Mutating a minibinder against a plant protein kinase

The target is a non-specific serine/threonine protein kinase from Pentapetalae.

Target sequence: MSFLLTDIIPGRKVLDWNTRMKIAAGAAKGLEYLHDKMKPPVIYRDLKCSNILLGEGYHPKLSDFGLAKVGPSGDKTHVSTRVMGTYGYCAPDYAMTGQLTFKSDIYSFGVVLLELITGRKAIDSTKGPKEQNLVAWLAVCCQRVVASSVEVMRSNFL

Starting binder: YNNLSSFETVFFALVVLVPELKKEAKDEDGKEALKILKSILTAFISKFKGKSKVAQKLLEILDKI

This is the structural model for those sequences.
Amino acid sequence: MSFLLTDIIPGRKVLDWNTRMKIAAGAAKGLEYLHDKMKPPVIYRDLKCSNILLGEGYHPKLSDFGLAKVGPSGDKTHVSTRVMGTYGYCAPDYAMTGQLTFKSDIYSFGVVLLELITGRKAIDSTKGPKEQNLVAWLAVCCQRVVASSVEVMRSNFL
Amino acid sequence: YNNLSSFETVFFALVVLVPELKKEAKDEDGKEALKILKSILTAFISKFKGKSKVAQKLLEILDKI
């Protein structure tokens, strides 16, 4: 009888790059199943690294469906519901409006991917004010790279 | 005027990182990991291709990497 292991929160790069991408692929398939294969479709809502359990051989499973919602049906575009989630992973559009969509899960998964790729936490209070939110910090860095590529004048990088 | 939605911001950052990861992917395990990442990004961004010019541009960038 096998027991599932809890996931390892990515604060350091303790897993090799290939293993991290295999975990990401498995989690992506799990989310795709909820969105595309389940009837009715389901929005997970609180997707974050601590909700991804790793089994034998680092096989990922989504856990803790207590916040999951049946997705919008018919011609509706969203489910209006109480905002719930985890700071740093919760989609800003959902957080501001209470309008939950499949995009809300995809945003959160994108944050998980960024954590897996960079080895940095989505929110790291040990960093300087401009670096505590991983998404915001990377967005600034990436915009400067793109601007430099289109021959924009040099700018200060933090 | 080139305001990005929260979704576009995250996936823009992810797509910009792929070339940097390619520079570091020297062995077969690294190349396989990069292939997996590109496949994940393509699948998720493709869901918004008809609704977002940014998503369409990101897919074009991914295809060239």

Every structure and binding outcome here is predicted by computation, and none is measured.

Problem. What does S6T+T9S+I40L do to the starting binder, our first parent?

Solution. Predicted binding is weaker, so the parent stays. Thr6 keeps serine's contacts with target Pro92 and Tyr107, and Leu40 keeps isoleucine's with target Ala24 and Ala25. Binder Phe11 and Phe12 each lose some packing, but Phe7 gains some, leaving no clear explanation.

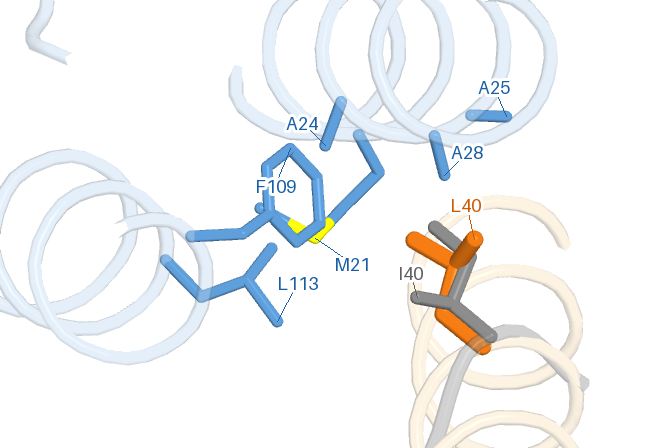
I40L near target Ala24 and Ala25, with the old side chain gray, the new one orange and target residues blue. Only one of the repeated predictions is pictured each time, with dashes for its possible hydrogen bonds; the text follows the consensus of the predictions, so the two can differ.

Problem. How does L37W+K47T, in the binder's second helix, fare?

Solution. It is expected to reduce affinity. Trp37 retains target Met21 and Ile117 and adds Leu113, while Thr47 trades a salt bridge with target Asp36 for contact with Ile106. Either the lost charge pair or tryptophan's bulk could be responsible.

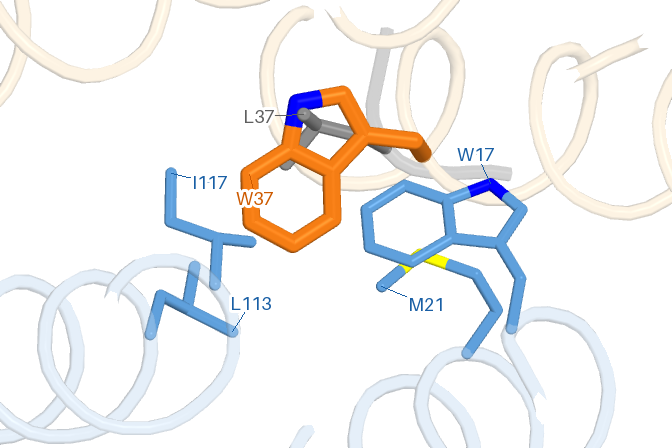
L37W beside target Met21, Leu113 and Ile117.

Problem. What follows from F11H+E32S?

Solution. The predicted loss is large, and the mutant cannot be reliably placed on the target. In the parent, Phe11 of the first helix lies against target Ile106 and Gly110, while Glu32 only grazes target Asn18. A polar ring may suit that nonpolar patch poorly, though there are no new contacts to check this against.

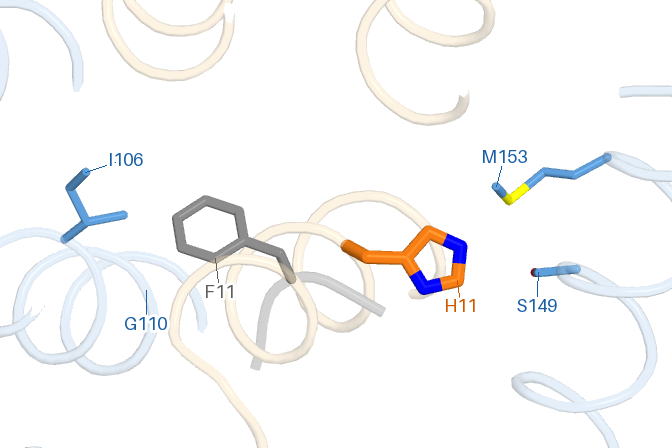
F11H with target Ile106, Gly110, Ser149 and Met153.

Problem. What should we expect of T9Q+A33G+F48Y?

Solution. This mutant is predicted to bind more weakly. Gln9 loses threonine's light touch on target Val135 and Ala139. Gly33 exchanges alanine's packing around target Trp17 and Met21 for a backbone hydrogen bond to Asn18, and Tyr48 keeps target Lys103 but leaves Ile106. The three effects cannot be separated here.

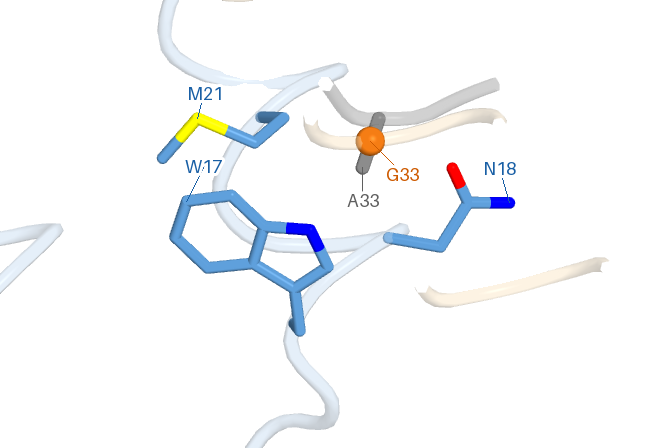
A33G next to target Trp17, Asn18 and Met21.

Problem. Where does S6I+D29Q+I36N lead?

Solution. Predicted binding is much weaker. Ile6 and Gln29 keep their predecessors' partners, but Asn36 loses the hold isoleucine had on target Met21. A short polar amide is plausibly a poor match for methionine, although binder Phe7 also slips off target Ile106.

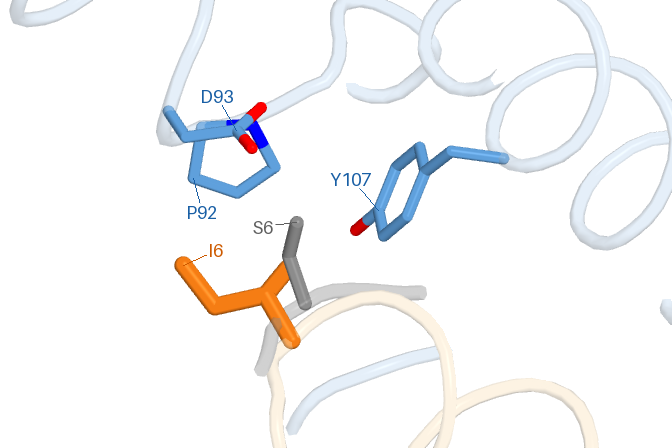
S6I by target Pro92, Asp93 and Tyr107.

Problem. How does S6H+T9Y+L37M compare with the parent?

Solution. It brings a predicted loss. His6 and Met37 preserve the old contacts, and Tyr9 even reaches target Ala139, Cys142 and Gln143. Binder Phe7 again leaves target Ile106, which may matter more than the added packing.

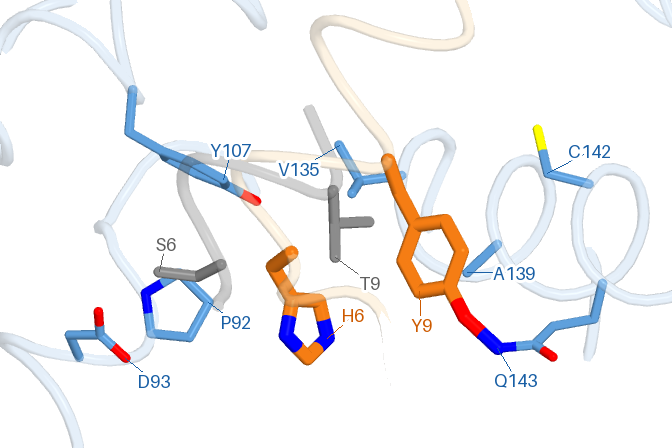
T9Y and S6H with target Pro92, Tyr107, Ala139, Cys142 and Gln143.

Problem. What happens with F11S+A13I+L34V?

Solution. It is expected to enhance affinity and becomes the parent. Ala13, on the first helix, hardly reaches the target, whereas Ile13 settles among target Leu114, Val135, Leu138, Ala139 and Cys142. Val34 sits more closely on target Trp17, and binder Ser6 gains hydrogen bonds with target Asp93. Ser11 gives up phenylalanine's contacts, so that ring is dispensable in this setting. Filling the hydrophobic pocket with Ile13 is a plausible benefit, but no mutation is tested alone.

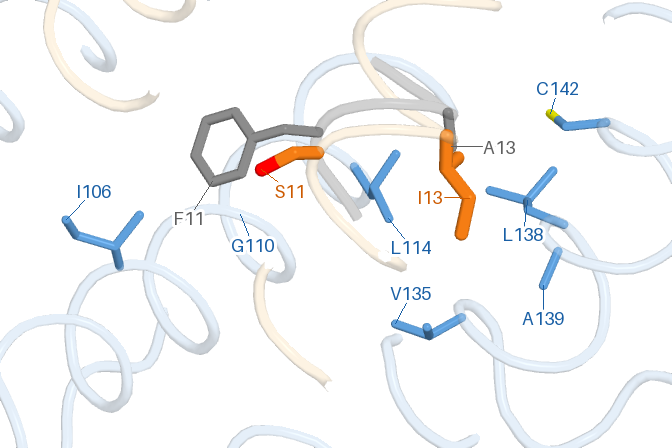
A13I and F11S among target Ile106, Leu114, Val135, Leu138 and Cys142.

Problem. What does A33G+F48Y do on this parent?

Solution. Predicted binding is stronger, and both mutations are carried forward. Tyr48 meets target Lys103 as phenylalanine does. Gly33 loosens the packing on target Trp17 and Met21, while the backbone of binder Gly30 gains a hydrogen bond to Trp17, perhaps because removing a methyl group allows a closer approach. The earlier loss with this pair could reflect either T9Q or the different parent.

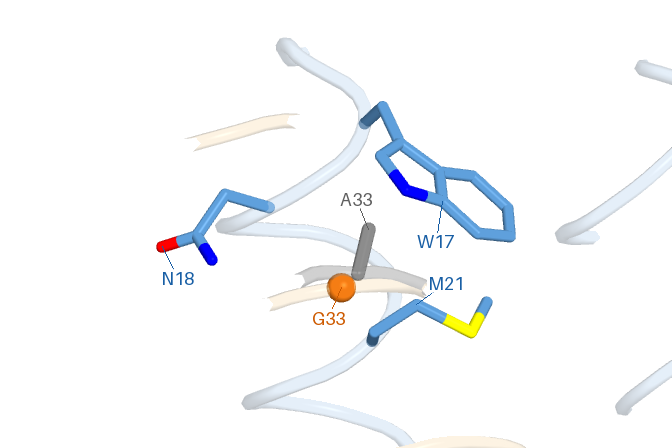
A33G facing target Trp17, Asn18 and Met21.

Problem. How about I13L+L21A+V34S?

Solution. Predicted affinity is about unchanged, and the parent stays. Leu13 fills the same pocket as isoleucine. Ala21 loses target Ile117 but keeps Trp17, to which Ser34 now hydrogen-bonds instead of packing. New polar contacts, including a salt bridge from binder Glu32 to target Lys22, may offset the lost hydrophobic surface.

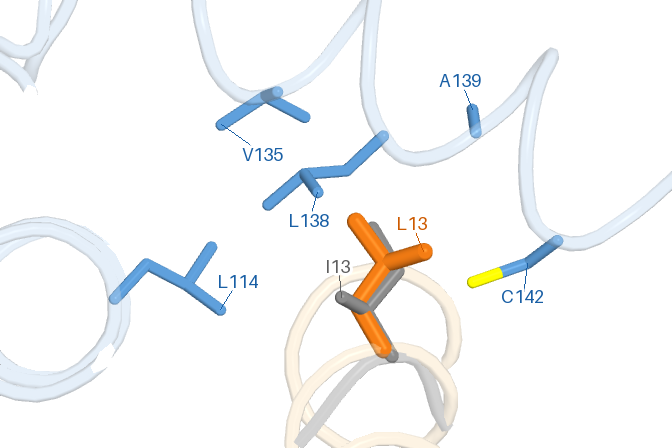
I13L among target Leu114, Val135, Leu138, Ala139 and Cys142.

Problem. What comes of F7M+A43M?

Solution. The result is a predicted loss. Met7 keeps target Lys103 and Ile106 and adds Tyr107, and Met43 reaches target Ala28 where alanine has no lasting contact. However, binder Ser6 loses its hydrogen bonds with target Asp93, and the extra packing apparently does not repay that.

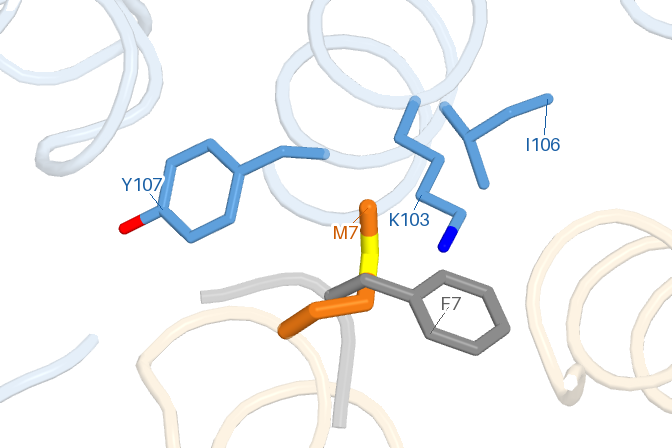
F7M against target Lys103, Ile106 and Tyr107.

Problem. What is the effect of L14I+I36R+A43M?

Solution. It is expected to reduce affinity sharply. Arg36 still lies along target Met21 and Lys22, and Met43 touches target Ala28 and Glu32. Ile14, though, loses leucine's contacts with target Leu113 and Leu114, and the binder shifts, costing Ser6 hydrogen bonds with target Asp93. Isoleucine branches nearer the backbone than leucine and may fit this spot badly.

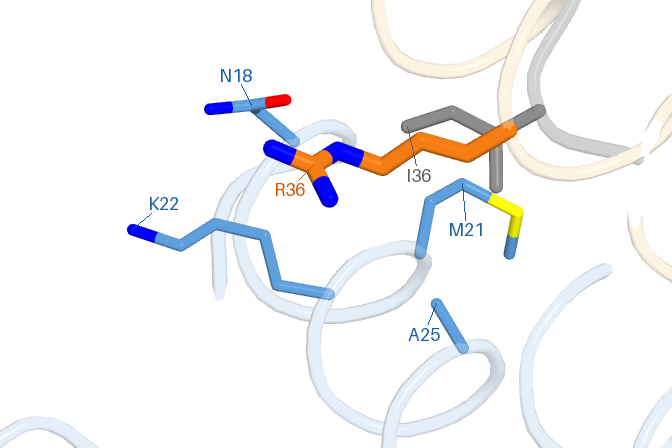
I36R near target Asn18, Met21, Lys22 and Ala25.

Problem. And what of F7M+L14I+I36R?

Solution. Predicted binding is far weaker, with no dependable model of the complex. In the parent, these positions cover target Ile106, Leu114 and Met21, among others. L14I and I36R are common to this mutant and the previous one, so suspicion falls on them without distinguishing the two.

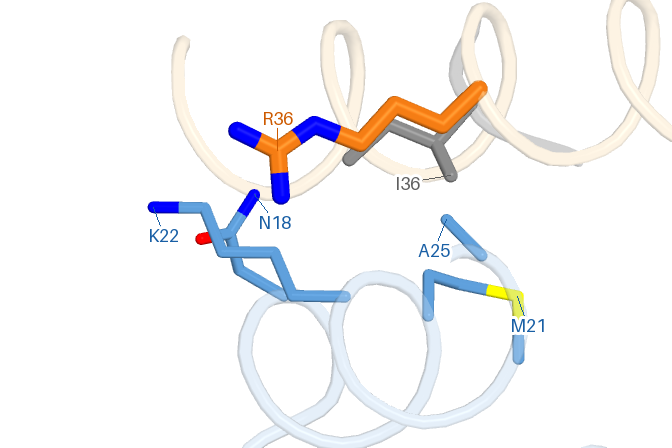
I36R near target Met21 and Lys22, with the mutant superimposed on the parent's pose.

Problem. How does N2H+S6P+I36K turn out?

Solution. Affinity is predicted to fall. Position 2, in a binder loop, makes no stable contact either way. Pro6 packs against target Pro92, Asp93 and Tyr107, but lacks serine's hydroxyl and backbone NH, and the hydrogen bonds to Asp93 disappear. That is a likely cost, though Lys36 also loses contact with target Lys22.

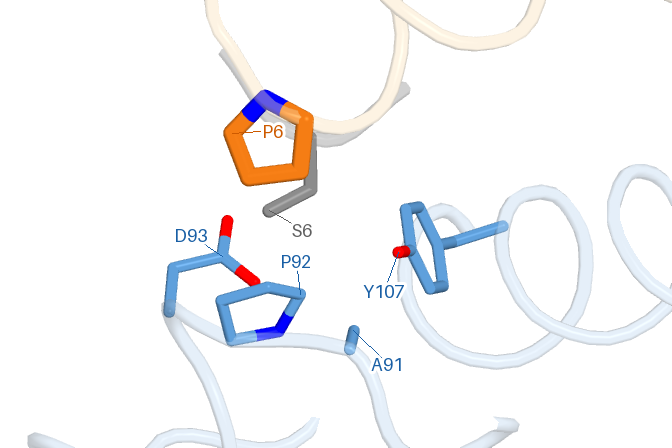
S6P beside target Ala91, Pro92, Asp93 and Tyr107.

Problem. What do we get from I36V+F44Y?

Solution. We get a large predicted loss. The smaller Val36 keeps target Met21 but not Lys22. Tyr44 stays in phenylalanine's site among target Ala28, Ile106 and Phe109, adding contact with Leu31 and a hydrogen bond to the Ala28 backbone. Accommodating a hydroxyl in so nonpolar a site may cost more than that bond returns.

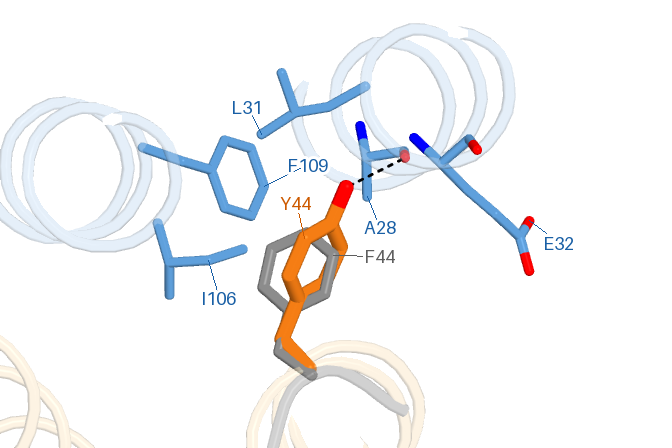
F44Y among target Ala28, Leu31, Ile106 and Phe109.

Problem. What do we get from I36R+F44I?

Solution. Predicted binding holds roughly level, and the parent is kept. Arg36 packs along target Met21, Lys22 and Ala25 despite the lysine's like charge. Ile44 retains only target Ile106, while binder Ile40 picks up target Phe109. Arginine's tolerance here points toward L14I in the earlier mutants carrying both.

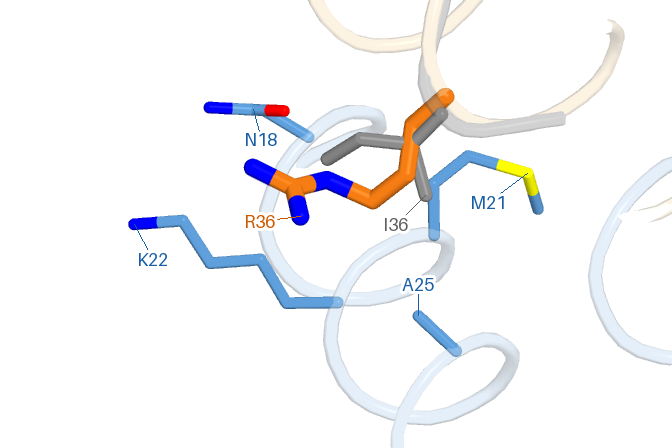
I36R alongside target Met21, Lys22 and Ala25.

Problem. How does I36Y+F44Y fare?

Solution. It is expected to reduce affinity greatly. Tyr36 loses target Met21 and Lys22, and Tyr44 leaves target Ala28 and Phe109, keeping only Ile106. Both mutants with Tyr44 suffer large predicted losses, suggesting its hydroxyl is unwelcome, though each also changes position 36.

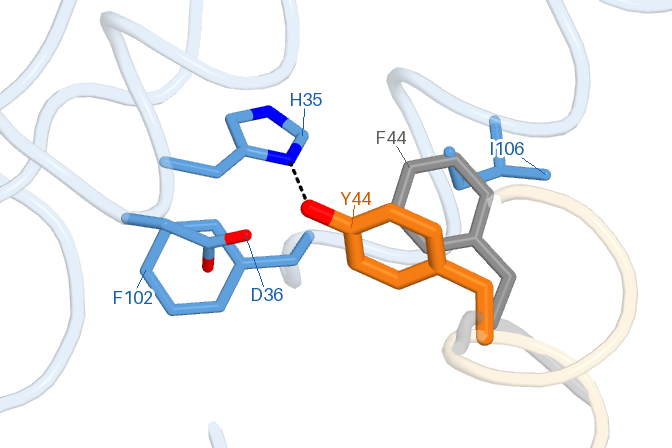
F44Y with target His35, Asp36, Phe102 and Ile106, the parent superimposed on the mutant's pose.

The best design overall carries F11S+A13I+L34V and A33G+F48Y. Its interface is confidently modelled, and its predicted binding is stronger than the starting binder's.

Final binder: YNNLSSFETVSFILVVLVPELKKEAKDEDGKEGVKILKSILTAFISKYKGKSKVAQKLLEILDKI

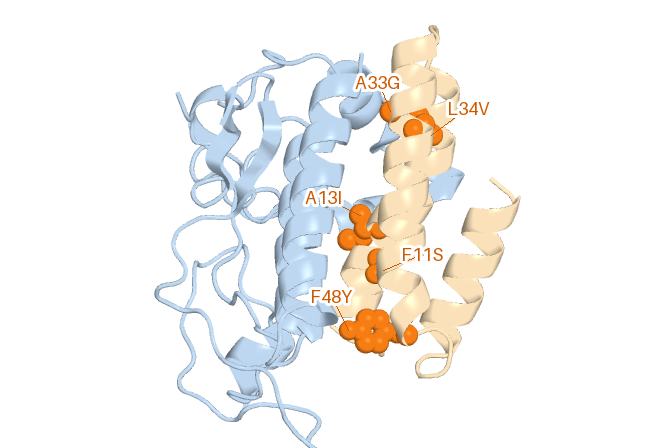
The final complex, with the target pale blue, the binder pale orange and side chains that differ from the start as orange spheres.

What does this target want? The predictions favor two helices with a closely fitting hydrophobic face. On the first, they favor isoleucine or leucine at 13 for the pocket around target Leu138, Leu14 against target Leu113 and Leu114, and Phe7 on target Lys103 and Ile106. On the second, Ile36 and Leu37 cover target Met21, Ile40 covers target Ala24 and Ala25, and position 44 appears to need a nonpolar side chain near target Ile106.

Among polar contacts, the favored design has Ser6 bonded to target Asp93, Lys47 paired with target Asp36, and the backbone near Gly33 close to target Trp17 and Asn18. The predictions argue against replacing Ser6, and against histidine at 11, isoleucine at 14, asparagine or tyrosine at 36, and tyrosine at 44. Each of these preferences is an inference, because every mutant combines several changes.